Researcher: The site on this ArnR1-like winged helix-turn-helix domain-containing protein, from Nitrosopumilus ureiphilus, mixes aromatic and aliphatic side chains with charged ones. How does a nanobody cover the greasy parts without stranding a charge away from water?

The target is: MSKKGFYDIFEYLMKHESMYYNEILKYAQNNKIVDSRASITTMLNWMVSFGLLERHEITDVRPMRTKYNVSKKGQSALNKIKSVDL

The starting nanobody is: QVQLQESGGGLVQAGGSLRLSCAASGRTSGLIAMGWFRQAPGKEREFVTAISWDSEYINYADSVKGRFTISRDNAKNTAYLQMNSLKPEDTAVYYCAGLSITRGSGLRLEFYWGQGTQVTVSS

Backbone model:
């Protein structure tokens, strides 16, 4: 399955140390990348499962919050693709 | 366009072993990870395992850790899933999955699925 805006979200996360789920959702909605919360949640879960993102639960605040950052493997995957295409 | 083809499914007794293969073909230069998901009747498709192109990142669902082992042969663009100590609850259709970054009018993340292979574990 291919989605037009999934790479845009990945690239946006590359520019930030980490981002909360609601910040990612707001960015995606403001830029018309995805139309639903379920779509963004599915994409994030798959990116974590494949090791592009790391997921952190922040349980010492109310309500509980979830943060994401691009993993070292996610950065390496992007570098691999850029170096092959050059 | 990446095509994924699973093989190796079948019927096996509880406690037995089975090995799945997933061959990737087509435009595989952008393929950065492969893995498996599974879907039992009446349940949602769930993550099983994934491996990066360089085999340095491997992730297993908790339910299969210690029993399943994923590996890759990069020369063949093929991922393997060795399933040991199989249980009836492992019964499902197993879908090979692939993740690629591809170039078009910009870089894109693309997820690919195989057609699935049935694994049935009898008691």

Modeller: Every structure and effect on binding here is a computed estimate, and none is measured. Numbering is sequential along each chain, with no antibody scheme. At the start, the binder's CDR3 and framework cover the target's helical F6, Y7, W46 and F50, CDR2 surrounds target K73, and CDR1 reaches target A77, K80 and I81.

Researcher: After A33->G in CDR1, does the binder attach better than before?

Modeller: No, it is predicted to attach less well. The alanine methyl rests on target F50, which glycine hardly reaches. Binder S52 and W53 also lose contact with target K73, and W53 with S76, so CDR2 may shift. The starting design remains the running best.

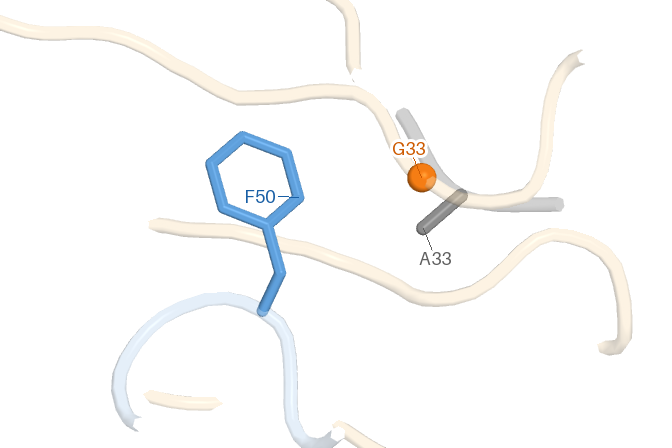
A33->G beside target F50, with the old side chain in gray, the new one in orange and target residues in blue. The close-ups each come from a single predicted structure, whose polar contacts are dashed; the text follows the consensus of the predictions, so the two can differ.

Researcher: Is S29->G/S52->R, in CDR1 and CDR2, beneficial, detrimental or neutral?

Modeller: Detrimental, by prediction. Binder S52 lies against target K73, and arginine makes hydrogen bonds to the backbone of G51 and K73. However, position 29 loses its backbone hydrogen bond to target K80, and binder I32 leaves L52, A77 and I81. Although binder L107 picks up target K82, the loosening of CDR1 may outweigh the gains.

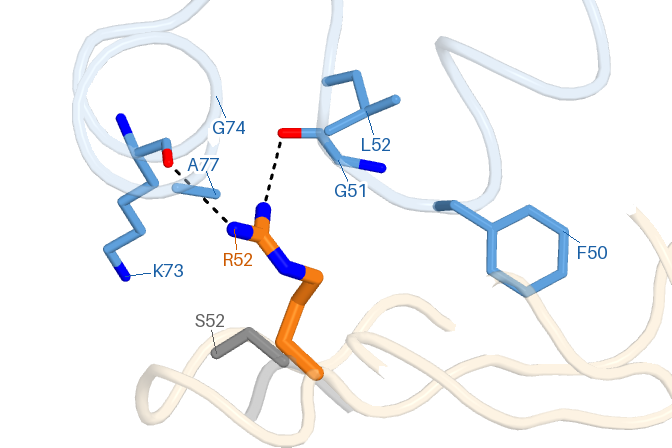
S52->R with target F50, G51, L52, K73 and A77.

Researcher: Would I32->V/Y57->F make the binder better?

Modeller: Probably not; predicted binding looks unchanged. In CDR1, the shorter valine keeps target A77 but lets go of L52 and I81. In CDR2, phenylalanine covers target F50, G51 and K73 just as tyrosine does, suggesting that the hydroxyl is dispensable here. Neither edit is carried forward.

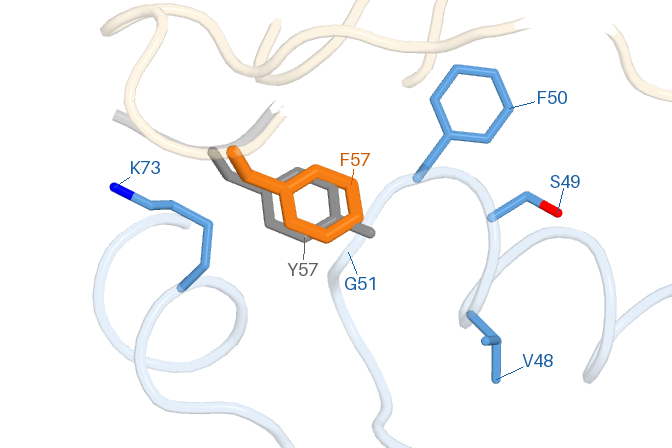
Y57->F with target V48, S49, F50, G51 and K73.

Researcher: Would the I32->A/L109->Y variant be preferred over the running best?

Modeller: No, the running best is predicted to bind far better, and the variant has no reliable placement. Binder I32 covers target L52, A77 and I81, while L109 in CDR3 nestles among F6, Y7, F10 and M47. Alanine could leave a gap and tyrosine could crowd its pocket, but the two effects cannot be separated.

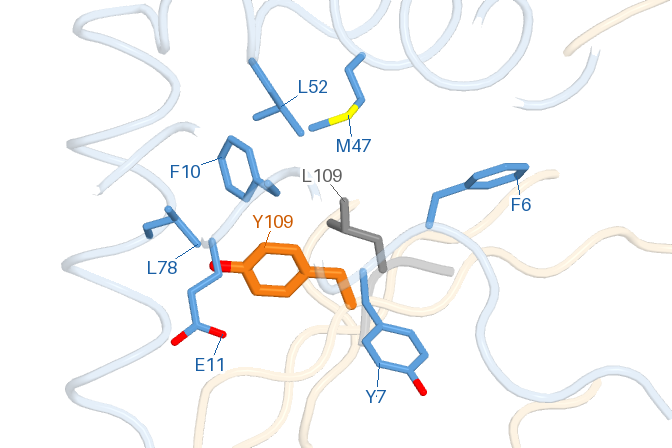
L109->Y with target F6, Y7, F10, M47 and L52.

Researcher: Is the D54->T variant worth synthesizing for tighter binding?

Modeller: No, it probably binds far worse, and no dependable complex emerges. Binder D54 in CDR2 forms a salt bridge with target K73. Threonine is polar but uncharged, so the lysine seems to need the carboxylate.

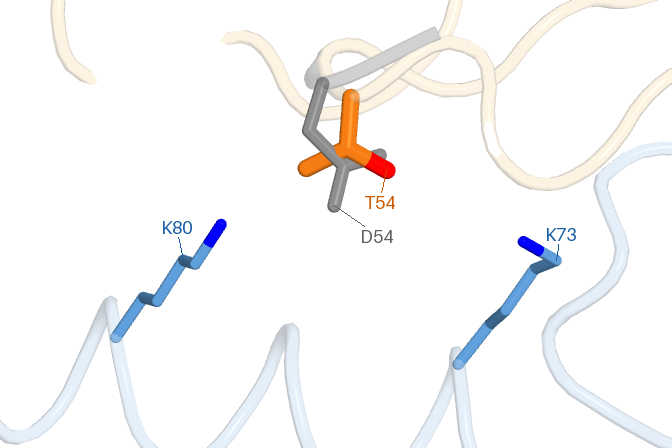
D54->T with target K73 and K80.

Researcher: Does E56->S, in the same loop, improve attachment?

Modeller: No, predicted attachment is weaker. Binder E56 also forms a salt bridge with target K73, which gives way to a backbone hydrogen bond. Binder S52 and W53 slip off K73, and W53 off S76. A neutral bond apparently only partly replaces the charge pair.

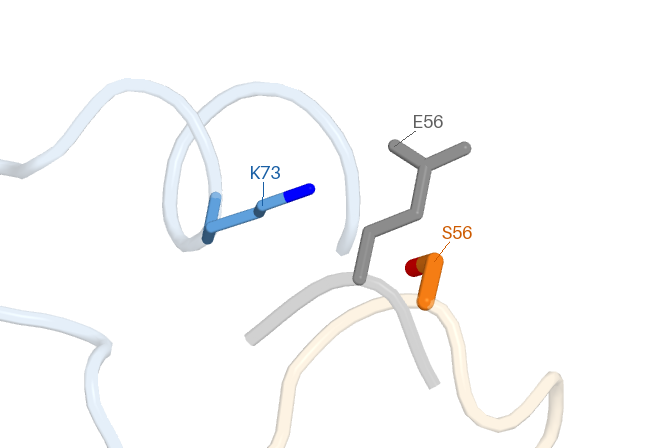
E56->S beside target K73.

Researcher: Which label fits G35->V: beneficial, detrimental or neutral?

Modeller: Strongly detrimental in the prediction, with no convincing binding position. Binder G35, at the end of CDR1, only grazes target F50. A branched side chain may take space that this ring needs, or disturb the nanobody's own packing.

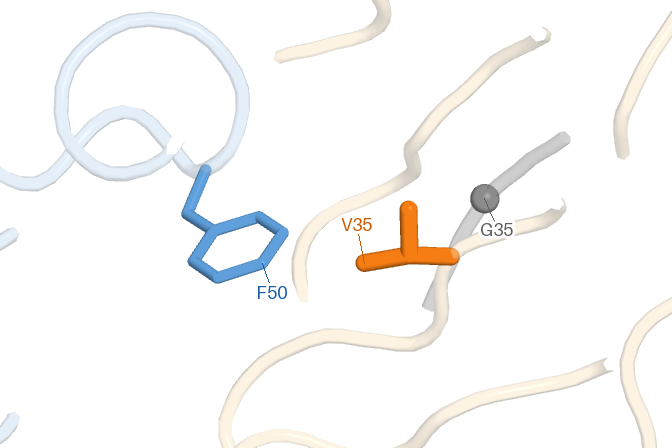
G35->V beside target F50.

Researcher: Would F111->R in CDR3 improve the binder?

Modeller: Probably, yes; predicted binding improves. Phenylalanine touches target F6, W46 and F50, and arginine keeps F6 and W46. Binder L99 now reaches W46, and Y57 gains a hydrogen bond to the backbone of target S49. Arginine's long chain and flat cationic tip can suit aromatic faces, and its flexibility may let neighbours settle. This variant becomes the running best.

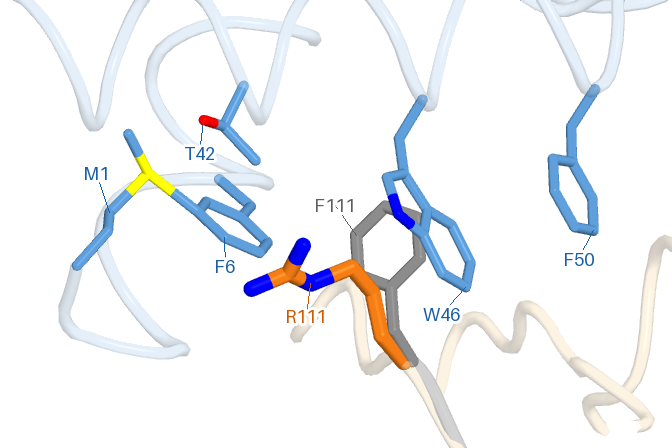
F111->R with target F6, T42, W46 and F50.

Researcher: Would E56->R be preferred over the running best?

Modeller: No, the running best is expected to bind far better, and the variant cannot be placed with confidence. The edit replaces the salt bridge to target K73 with a like charge. Repulsion would explain why this looks more damaging than serine.

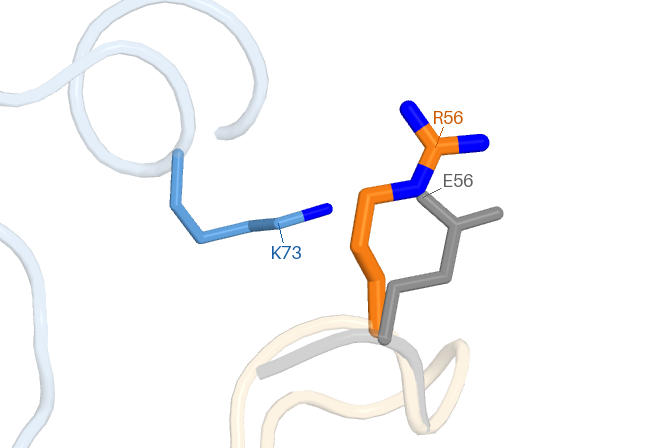
E56->R beside target K73, with the variant laid onto the earlier design's pose.

Researcher: Is I32->A/A33->I worth making?

Modeller: No, it probably binds far worse, with no settled arrangement on the target. The pair strips bulk from the binder's contact with target L52, A77 and I81 and adds it against F50. A cavity, a clash or both could be responsible.

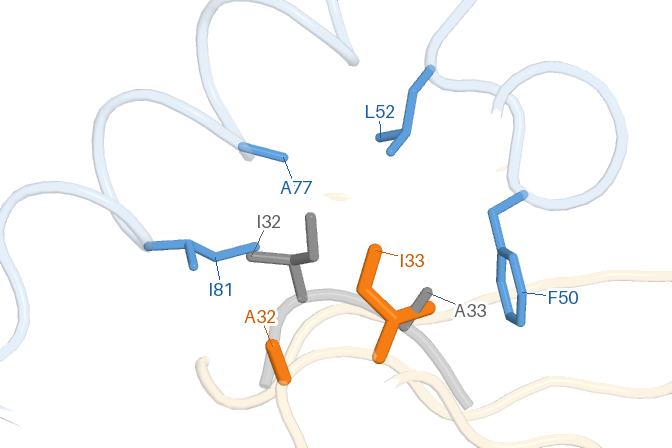
I32->A/A33->I with target F50, L52, A77 and I81.

Researcher: With S52->R alone, does the binder attach better?

Modeller: No, it is predicted to attach far less well and has no trustworthy pose. A large cation replaces a small serine against target K73, which may bring crowding and repulsion. The earlier variant with this arginine also fares poorly but keeps a pose; it differs at binder positions 29 and 111, so the reason is unclear.

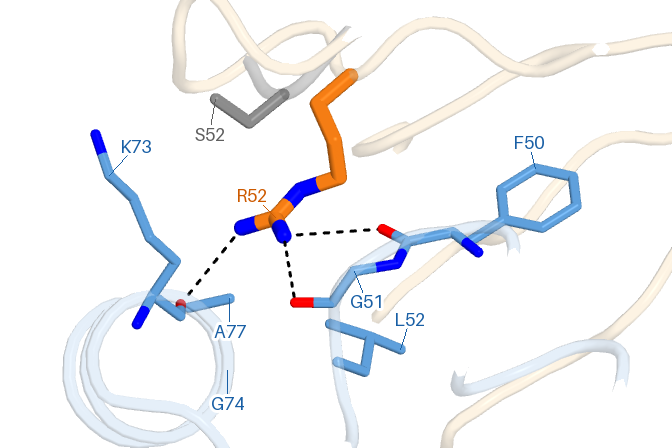
S52->R with target F50, G51, L52, K73 and A77.

Researcher: How would you label R111->W?

Modeller: Neutral, as modelled. Tryptophan keeps target F6 and W46 and adds F50. Binder F47 gains target F50 and L109 gains F10, while L99 loses W46. A broad ring seems to serve about as well as arginine, which stays.

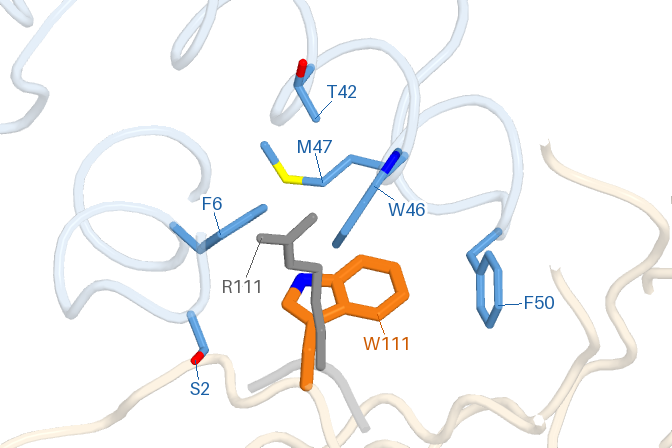
R111->W with target F6, T42, W46, M47 and F50.

Researcher: Would Y57->H make a better binder?

Modeller: Probably not; it looks far worse, and the predicted placement is unreliable. In the running best, binder Y57 lies on target F50, G51 and K73 and hydrogen-bonds to the backbone of V48 and S49. Histidine is smaller and more polar. Since phenylalanine is tolerated in an earlier pair, the larger, greasier ring may matter more than the hydroxyl.

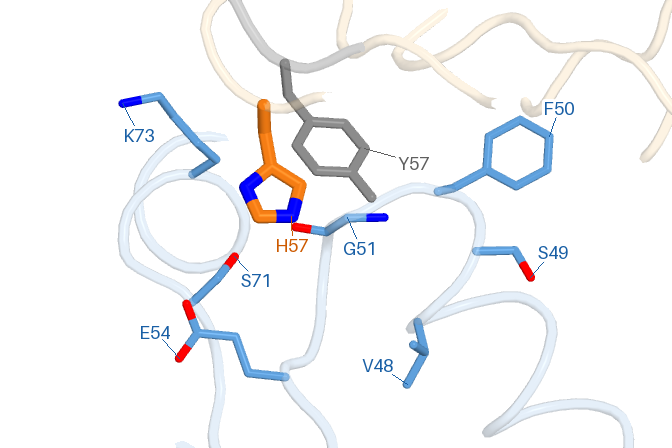
Y57->H with target V48, S49, F50, G51 and K73.

Researcher: Would L109->N engage the target better than the running best?

Modeller: No, the running best has much stronger predicted binding, and the variant finds no clear position. Binder L109 now sits among target F6, Y7, M47 and L52. Asparagine is similar in size, but burying its amide would probably cost hydrogen bonds to water that this pocket cannot replace.

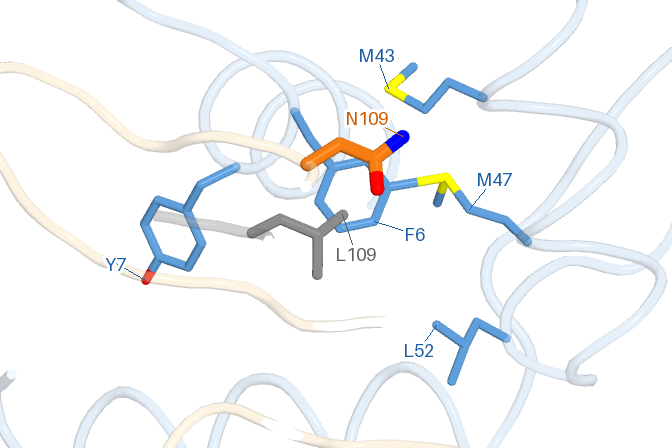
L109->N with target F6, Y7, M43, M47 and L52.

Researcher: Is S29->F/L107->Y worth synthesizing?

Modeller: Yes, likely worth it, as predicted binding improves. In CDR1, F29 keeps the backbone hydrogen bond to target K80 and adds packing against I81 and V84. In CDR3, Y107 keeps leucine's contact with target Y7 and extends to I81 and K82. Both rings plausibly cover exposed greasy surface on the same helix, though neither can be credited alone. Both join the running best.

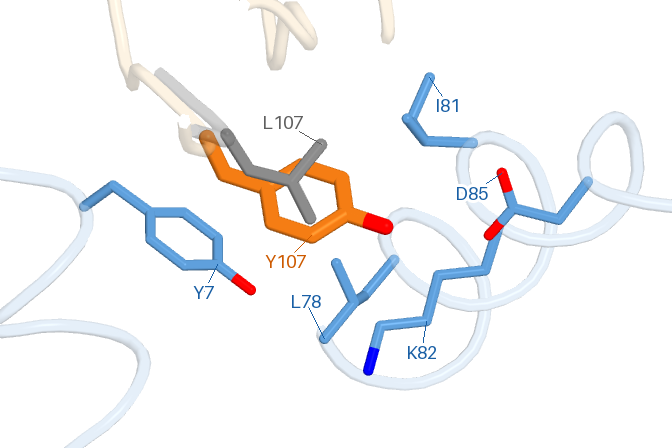
L107->Y with target Y7, L78, I81, K82 and D85.

Researcher: On this background, does A33->G help the binder attach?

Modeller: Yes, it is predicted to attach better. Again, position 33 nearly loses target F50 and binder S52 loses K73. This time W53 keeps its contacts, and Y57 gains packing against target S49. The contacts do not fully explain the reversal, though the intervening edits may hold the binder so that extra room helps. G33 enters the running best.

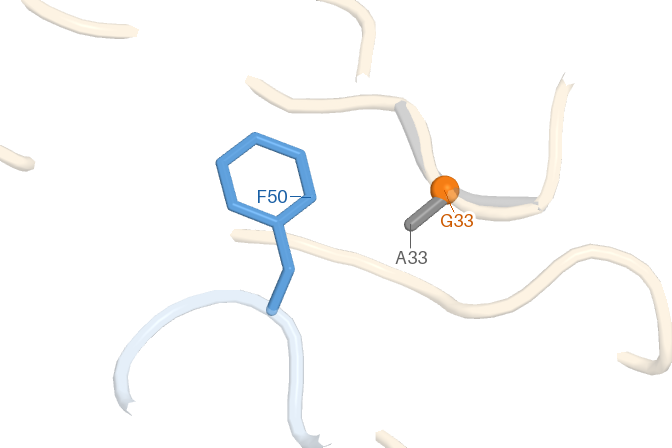
A33->G beside target F50.

Researcher: Is G33->V/R103->Q beneficial, detrimental or neutral?

Modeller: Heavily detrimental, by prediction, with no credible complex. Valine adds branched bulk next to target F50. Binder R103 in CDR3 forms a salt bridge with target D85 in the running best, which neutral glutamine cannot do. Either change could account for the loss.

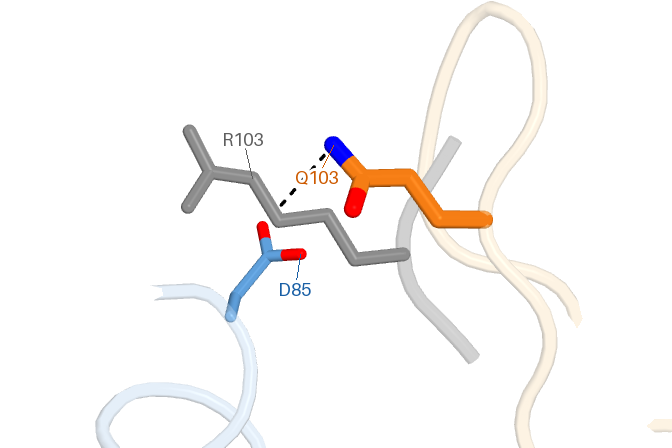
R103->Q beside target D85.

Researcher: Would R111->T be an improvement?

Modeller: Probably not; predicted binding is far worse. Arginine now lies along target M43 and W46, and threonine retains only W46. Binder L109 trades target M43 for L52, I101 loses Y7, and Y57 loses its packing on S49. Compared with phenylalanine, arginine and tryptophan, threonine is probably too short to span this patch.

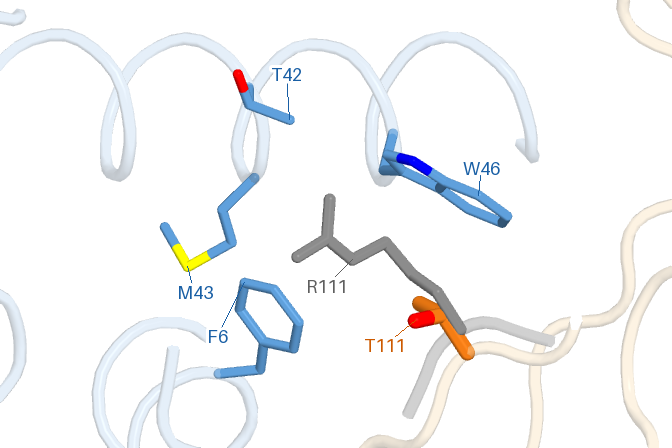
R111->T with target F6, T42, M43 and W46.

Researcher: Would R108->F/R111->W be preferred over the running best?

Modeller: No, the running best is expected to bind better. Binder R108 in CDR3 just brushes target Y7, whereas phenylalanine meets K3 and K4. W111 covers target F6, W46 and F50 but gives up M43. Despite gains elsewhere, including a backbone hydrogen bond from binder L109 to target K3, binder A97 and L99 lose W46 and I101 loses Y7. CDR3 seems to rearrange unfavorably. Tryptophan alone is neutral on an earlier background, but that does not establish F108 as the cause.

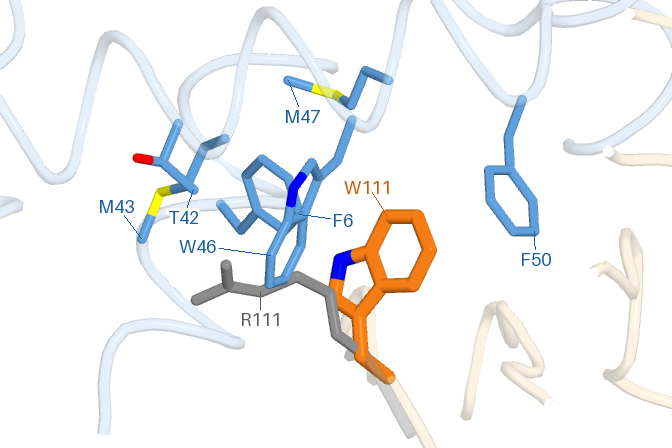
R111->W with target F6, T42, M43, W46, M47 and F50.

Researcher: Which design comes out best overall?

Modeller: The one carrying S29->F/A33->G/L107->Y/F111->R. It is predicted to bind far better than the start, with a confidently modelled interface.

Its sequence is: QVQLQESGGGLVQAGGSLRLSCAASGRTFGLIGMGWFRQAPGKEREFVTAISWDSEYINYADSVKGRFTISRDNAKNTAYLQMNSLKPEDTAVYYCAGLSITRGSGYRLERYWGQGTQVTVSS

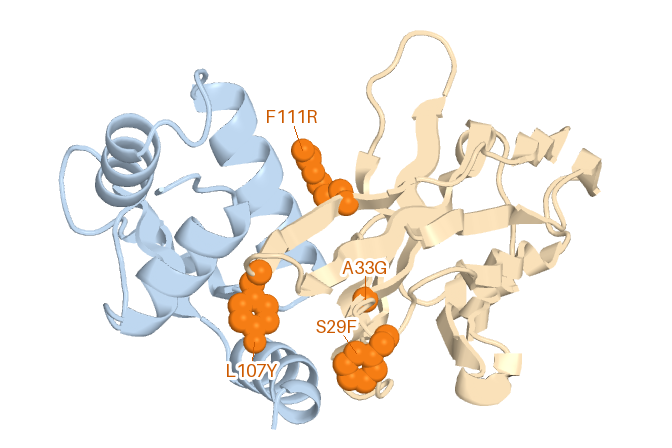
The final complex, with the target in pale blue, the binder in pale orange and side chains that differ from the start as orange spheres.

Researcher: What does this target want from a binder?

Modeller: The predictions favor broad hydrophobic cover with well-placed charges. Target F6, Y7, M43 and M47 take leucine at binder 109, while W46 suits a long or broad side chain at 111, with arginine ahead of phenylalanine and about level with tryptophan. Binder F37, L99 and W113 complete the cover of W46. Target F50 favors a large ring at binder 57 and little bulk nearby: glycine at 35, and glycine or alanine at 33, depending on the background.

Target K73 favors acids at both binder 54 and 56. Along that helix, binder W53 and an aliphatic residue at 32 provide packing, and F29 and Y107 together extend it around target I81. Target D85 pairs with binder R103 and accepts a hydrogen bond from Y107, although neither contact is tested alone.

The predictions argue against positive charge beside target K73, a polar residue in the pocket around binder 109, a short side chain at 111 and branched bulk against target F50. They also suggest judging each edit in its current surroundings, since the same change can hurt one design and help another.